Client: An arginine at the end of a target strand stands out at this site, because the nanobody meets both its backbone and its side chain. The target is the sulfur carrier protein ThiS from Bacteroidota.

Its sequence is: MPEVFINQQSFELPDGGRVADVLPLLQIVQADGIAIAVNEMVVPRPEWVNYRLQAGDRVFVIRATQGG

The starting nanobody is: DVQLVESGGGLVQPGGSLRLSCAASGFTLRSSIMGWFRQAPGKEREFIGAISAGSSFTYYADSEQGRFTISRDNSKNTLYLQMNSLRPEDTAVYYCAKAKSPLFIDVDEGEYDYWGQGTLVTVSS

A model of the two together, with the target as the first chain:
């Protein structure tokens, strides 16, 4: 199971883990206003479901719209 | 106790450059998400950008269009904002802030719990 880093914290993903799987790991229910970067490159939201993460990938999650 | 002290503000001509510093004490700056905000006269405080904990990943508001760069020097426990191609619209008090959570970069100022007193940047001919 590949180990990836989300904002410095290590997580093990299920086999074939993708960017879309990051949000449930962080217990984020709504993706609205969320941006995700992998290895310092933003991954557009339509690509999340098909972007495969590899061991050692560094993922950054940004809440890009203010919450109320 | 946690303190943030901004410095480096001043008067600069349009098109000029300025580097702001934010000296942190009472915590290790590398372990926190840090943000830069500004407040122009008569306006609400607005997010400029932030730097992740533990790495050099940075995120910027679209309005800055690549003119600003956030960095840090962990050996000096100091955060920086390099501002280039300054315009009169950049006139504001600039604040550094420490995020409550190390997990996300957030543009909402309510997610930051420690703030400096600010440093004034005036861009005028």
């Amino acid at each position: 199971m590949p180990e990836v880093f989300i904002n410095q914290q290590s997580f093990e993903l299920p086999d074939g883990g993708r960017v879309a799987d990051v949000l449930p790991l962080l217990q984020i229910v709504q993706a609205d206003g969320i941006a995700i970067a992998v290895n310092e490159m933003v991954v557009p939201r339509p690509e999340w479901v098909n972007y495969r993460l590899q061991a050692g990938d560094r993922v950054f999650v940004i809440r890009a719209t203010q919450g109320g | 106790d946690v303190q943030l002290v901004e410095s480096g503000g001043g008067l600069v001509q349009p098109g000029g450059s300025l580097r702001l510093s934010c000296a942190a004490s009472g915590f290790t700056l590398r372990s926190s998400i840090m943000g830069w905000f500004r407040q122009a006269p008569g306006k609400e405080r607005e997010f400029i950008g932030a730097i992740s904990a533990g790495s050099s990943f940075t995120y910027y508001a679209d309005s800055e269009q690549g003119r600003f760069t956030i960095s840090r020097d962990n050996s000096k426990n100091t955060l920086y904002l390099q501002m280039n191609s300054l315009r009169p619209e950049d006139t504001a008090v600039y604040y550094c802030a420490k995020a409550k959570s190390p997990l996300f970069i957030d543009v909402d100022e309510g997610e930051y719990d420690y703030w400096g007193q600010g440093t004034l940047v005036t861009v005028s001919s």

How do they fit together?

Consultant: Every structure and every verdict on binding here is computed, not measured. Numbering runs sequentially along each chain, with no antibody scheme.

That arginine is target Arg63. In the binder's CDR3, Ile105 makes backbone hydrogen bonds with target Val61 and Arg63, Val107 pairs with the Arg63 backbone too, and Asp106 forms a salt bridge with its side chain. Binder Phe104 rests against target Ile28 and Val61. From CDR2, Ser52, Phe57 and Tyr59 cover the target surface around Phe60 and Ile62, while Ala53 and Gly54 meet target Gln8.

Client: What does F104Y, in CDR3, do?

Consultant: It is predicted to be neutral. Tyrosine keeps the contact with target Val61 and exchanges Ile28 for Arg63. The ring is the same size, and there seems to be room for the added hydroxyl. The parent sequence, meaning the best design so far, stays as it is.

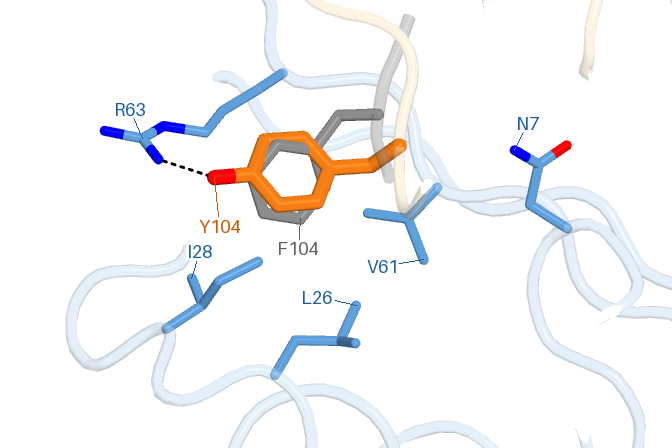
F104Y, with the old side chain in gray, the new one in orange, and target residues including Ile28, Val61 and Arg63 in blue. Throughout, dashed lines are the polar contacts of just the one model drawn; only those that persist from model to model count as bonds in the text.

Client: And F104G at the same position?

Consultant: That variant is a poorer predicted binder. Glycine removes the ring that lies against target Ile28 and Val61, and no reliable bound arrangement emerges. Lost hydrophobic contact and a looser loop are both plausible causes.

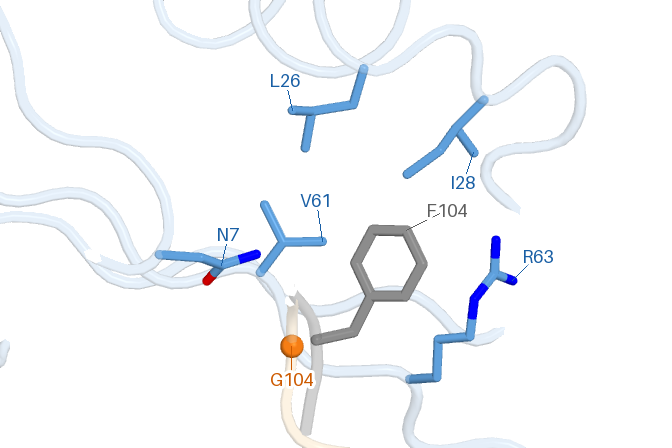
F104G beside target Leu26, Ile28, Val61 and Arg63.

Client: How about S52R, in CDR2?

Consultant: It is predicted to bind more weakly. The small serine sits against target Phe60, whereas the arginine variant cannot be placed on the target with confidence. A long, flexible, charged side chain may be hard to accommodate beside that ring.

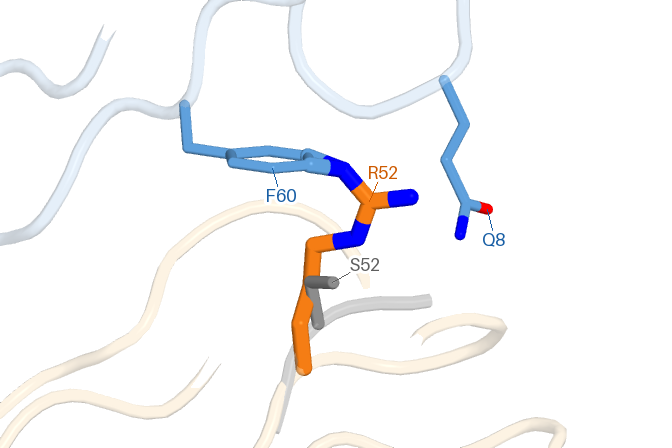
S52R with target Gln8 and Phe60.

Client: What happens with I33N, in CDR1?

Consultant: This variant is expected to be a much stronger binder, and it becomes the parent sequence. Isoleucine has no steady contact with the target, but asparagine hydrogen-bonds to target Asn7. An amide can both donate and accept hydrogen bonds, which probably suits this polar loop.

CDR3 contacts shift too. Binder Glu111 gains a salt bridge with target Arg63 and binder Leu103 reaches target Ile6, while binder Val107 leaves target Thr65. The benefit may therefore extend beyond the new hydrogen bond.

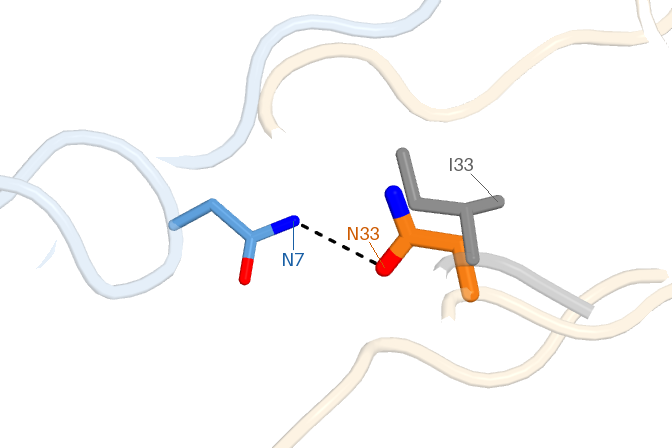
I33N next to target Asn7.

Client: Suppose A53M and G54R in CDR2 are combined with P102A in CDR3.

Consultant: Together they are predicted to be deleterious. Gly54 makes a backbone hydrogen bond to target Gln8, which Arg54 only grazes. Positions 53 and 102 remain at the fringe of the interface. Elsewhere, binder Asn33 loses its bond to target Asn7, and binder Leu103 and Phe104 lose target Ile6 and Leu26, respectively. The blame cannot be assigned to any one mutation.

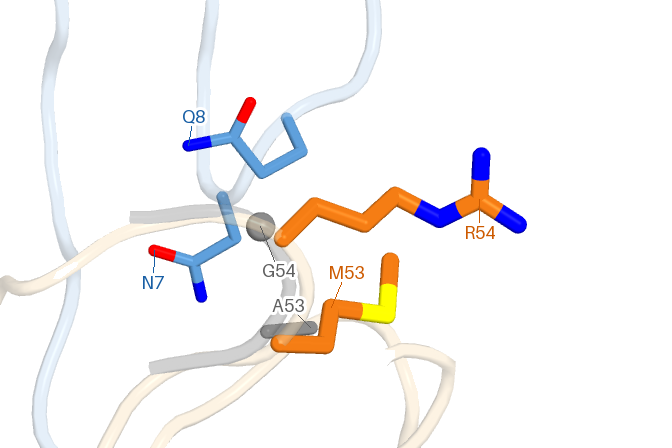
A53M and G54R near target Asn7 and Gln8.

Client: How does F104S fare?

Consultant: It is a far poorer predicted binder. In the current parent sequence, Phe104 nestles among target Leu26, Ile28, Val61 and Arg63. With serine there is no dependable model of the complex, presumably because a small polar group cannot cover that largely hydrophobic patch.

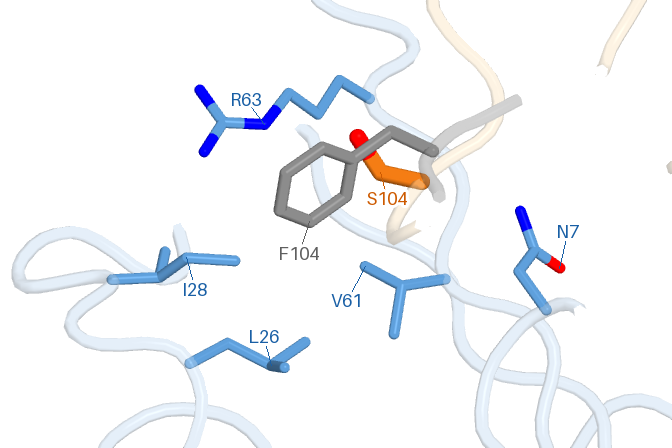
F104S among target Leu26, Ile28, Val61 and Arg63.

Client: What about N33T, S52M and F104Y, one in each CDR?

Consultant: That variant is predicted to bind much more weakly. The original residues engage target Asn7, Phe60 and the patch around Val61, respectively, but the new complex is too uncertain to describe. F104Y alone is neutral in the starting design, which casts suspicion on the other two, though this variant cannot separate them.

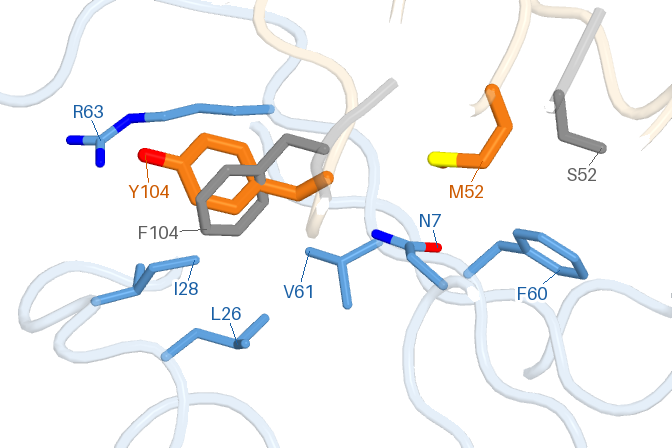
F104Y and S52M with target Leu26, Ile28, Phe60, Val61 and Arg63.

Client: And S52K and A53I in CDR2, with S101G in CDR3?

Consultant: The combination is predicted to be strongly deleterious. In the parent sequence, Ser52 touches target Phe60, Ala53 skims target Asn7 and Gln8, and Ser101 just reaches target Arg63. The variant finds no convincing position on the target. Lysine may share arginine's difficulty at position 52, but the other mutations could contribute.

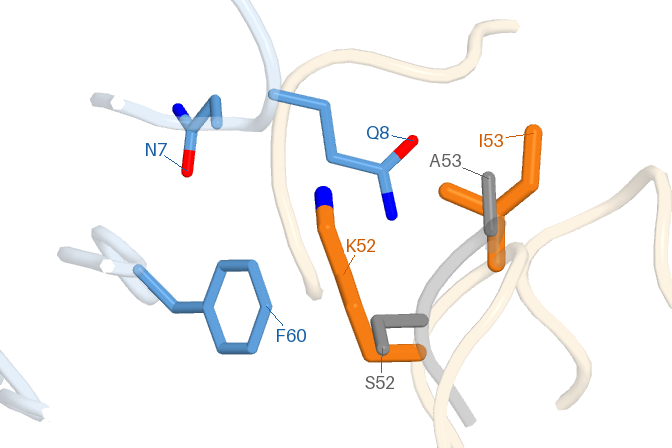
S52K and A53I near target Asn7, Gln8 and Phe60.

Client: What does a larger ring do, as in F104W?

Consultant: A much weaker binder is expected. Tryptophan retains target Val61 and Arg63 but gives up Leu26 and Ile28. Binder Asn33 also loses its bond to target Asn7, and binder Leu103 comes away from target Ile6. The double ring probably fits the patch badly and disturbs its neighbors, so being aromatic seems insufficient here.

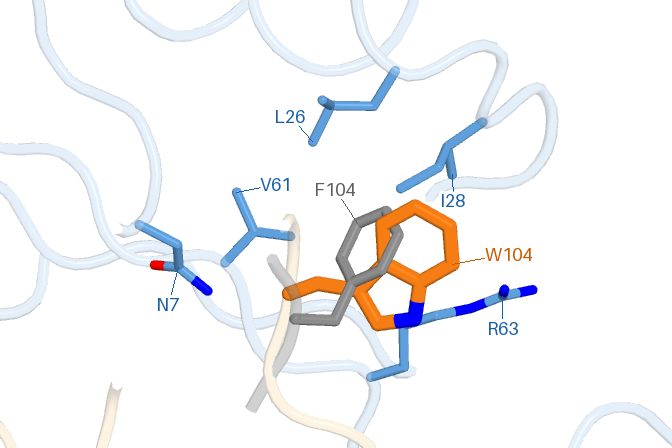
F104W beside target Asn7, Leu26, Ile28, Val61 and Arg63.

Client: What about N33T by itself?

Consultant: It gives a far poorer predicted binder. Asn33 hydrogen-bonds to target Asn7, while threonine leaves the binding mode unresolved. Although polar, threonine is shorter and branches near the backbone, like the original isoleucine, so it may lack the reach and geometry for that bond.

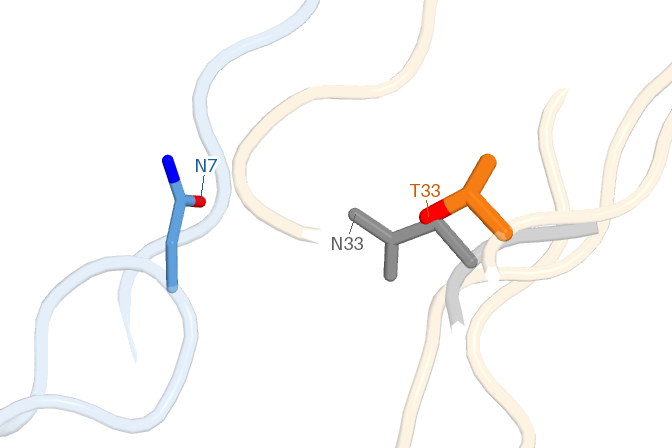
N33T next to target Asn7.

Client: How does S52F compare with the parent sequence?

Consultant: It is predicted to bind about as tightly, so serine stays. Phenylalanine keeps target Phe60 and adds Ile62, while binder Ser55 gains target Phe60 and binder Phe57 loses target Ile62. Binder Leu103 picks up target Gln9 at the expense of Ile6 and a backbone hydrogen bond to Asn7. Gains and losses appear to cancel. Bulk alone thus cannot explain the arginine result, and a flat ring may simply fit better than a flexible chain.

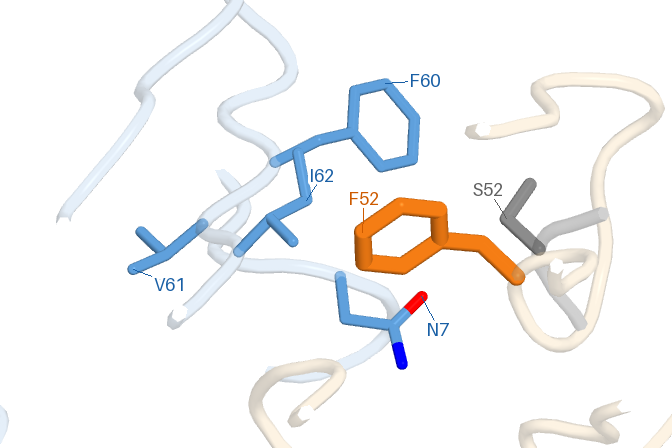
S52F with target Phe60, Val61 and Ile62.

Client: And S52M alone?

Consultant: Methionine is predicted to be highly deleterious. Where serine rests on target Phe60, this variant yields no trustworthy complex to inspect. Since methionine is uncharged, charge cannot be the whole difficulty at position 52 either. What it shares with arginine and lysine is a long, flexible side chain.

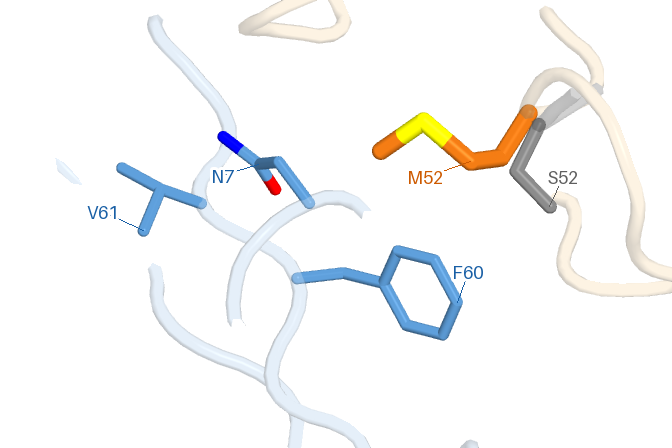
S52M with target Asn7, Phe60 and Val61.

Client: What is the effect of D106Q, in CDR3?

Consultant: The variant is expected to be a far weaker binder. Asp106 lies against target Arg63 and pairs with its positive charge. Glutamine is longer and neutral, and with it the nanobody has no well-defined placement. That suggests the salt bridge, or aspartate's compact fit, helps anchor CDR3.

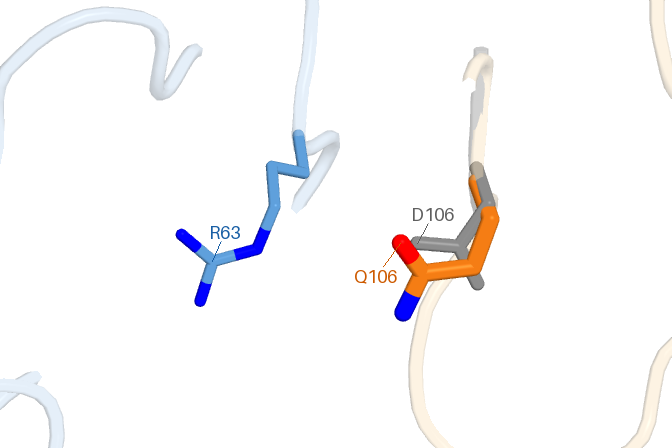
D106Q beside target Arg63.

Client: And E111Q, further along that loop?

Consultant: This mutation is predicted to be neutral, and it is not carried forward. The salt bridge from Glu111 to target Arg63 becomes a hydrogen bond from Gln111. Glutamine preserves glutamate's length, and a polar contact is apparently enough at this position.

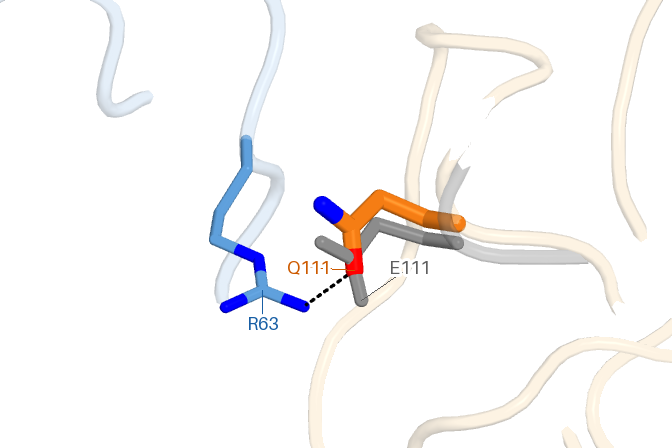
E111Q beside target Arg63.

Client: What comes of A53Y in CDR2, with L103N and V107I in CDR3?

Consultant: That set is predicted to bind far more weakly. Tyr53 improves on alanine's glancing contact, lying against target Gln8 and making a backbone hydrogen bond to it. Ile107 keeps valine's contacts with target Arg63 and Ala64. Asn103, however, retains only the backbone bond to target Asn7, losing leucine's contacts with target Ile6 and Leu26.

Binder Asn33 also loses target Asn7, and binder Phe104 loses target Leu26. Placing a polar residue at 103 is a plausible cause, but it is not tested alone.

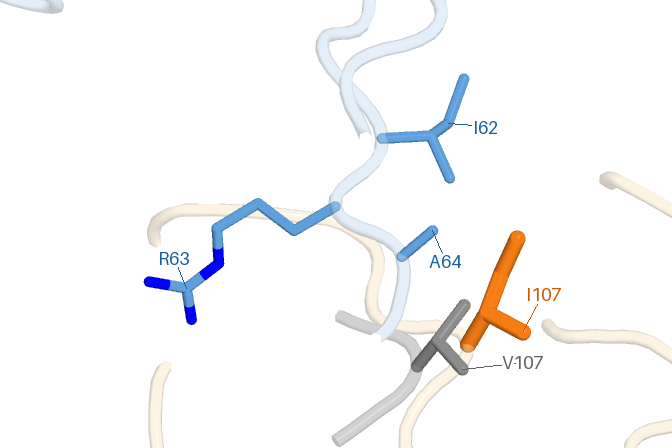
V107I with target Ile62, Arg63 and Ala64.

Client: What does Y59W do in CDR2?

Consultant: It makes a better predicted binder and joins I33N in the parent sequence. Tyrosine contacts target Ile62, whereas tryptophan spreads across Ala35, Val42 and Ile62. The broader ring probably covers this hydrophobic surface more fully. Meanwhile, binder Leu103 trades target Ile6 for Gln9, and binder Val107 regains target Thr65.

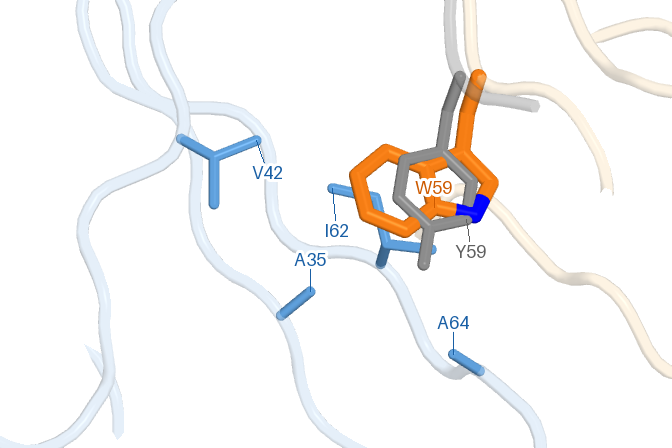
Y59W with target Ala35, Val42, Ile62 and Ala64.

Client: How about R30S in CDR1, S52A in CDR2 and A99S in CDR3?

Consultant: The combination is predicted to be beneficial, and all three enter the parent sequence. Their own contacts do not explain why. Position 30 still only brushes target Gln8, position 52 still meets target Phe60, and position 99 has no steady target partner. Elsewhere, binder Ser56 gains a hydrogen bond to target Glu40, and binder Leu103 loses its backbone bond to target Asn7. The loops may settle differently, but no single mutation can take the credit.

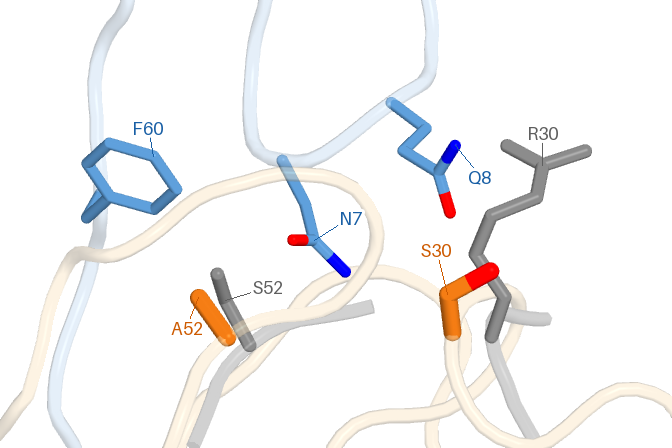
S52A and R30S near target Asn7, Gln8 and Phe60.

Client: Which design is best overall?

Consultant: The one carrying R30S, I33N, S52A, Y59W and A99S. It is predicted to bind much more tightly than the starting nanobody, and its interface is modelled with confidence.

Its sequence is: DVQLVESGGGLVQPGGSLRLSCAASGFTLSSSNMGWFRQAPGKEREFIGAIAAGSSFTWYADSEQGRFTISRDNSKNTLYLQMNSLRPEDTAVYYCAKSKSPLFIDVDEGEYDYWGQGTLVTVSS

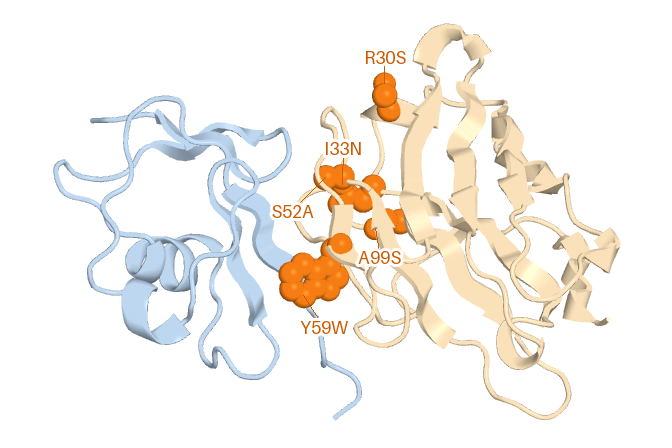
The whole final complex, with the target in pale blue, the binder in pale orange and side chains that differ from the start as orange spheres.

Client: So what does this target want from a binder?

Consultant: The predictions favor a CDR3 whose backbone, at Ile105 and Val107, pairs with the target strand at Val61 and Arg63. They favor aspartate at binder position 106 opposite that arginine, while 111 accepts glutamate or glutamine. Position 104 suits a single aromatic ring against the patch of target Leu26, Ile28 and Val61, and less direct evidence supports keeping leucine at 103.

In the other binder loops, they favor asparagine at 33 to hydrogen-bond with target Asn7, and tryptophan at 59 to cover target Ala35 and Ile62. Binder Phe57 also makes broad contact, though no variant tests it. Position 52, facing target Phe60, accommodates serine or alanine and tolerates phenylalanine.

They argue against long, flexible side chains at 52, threonine or isoleucine at 33, glutamine at 106, and glycine, serine or tryptophan at 104.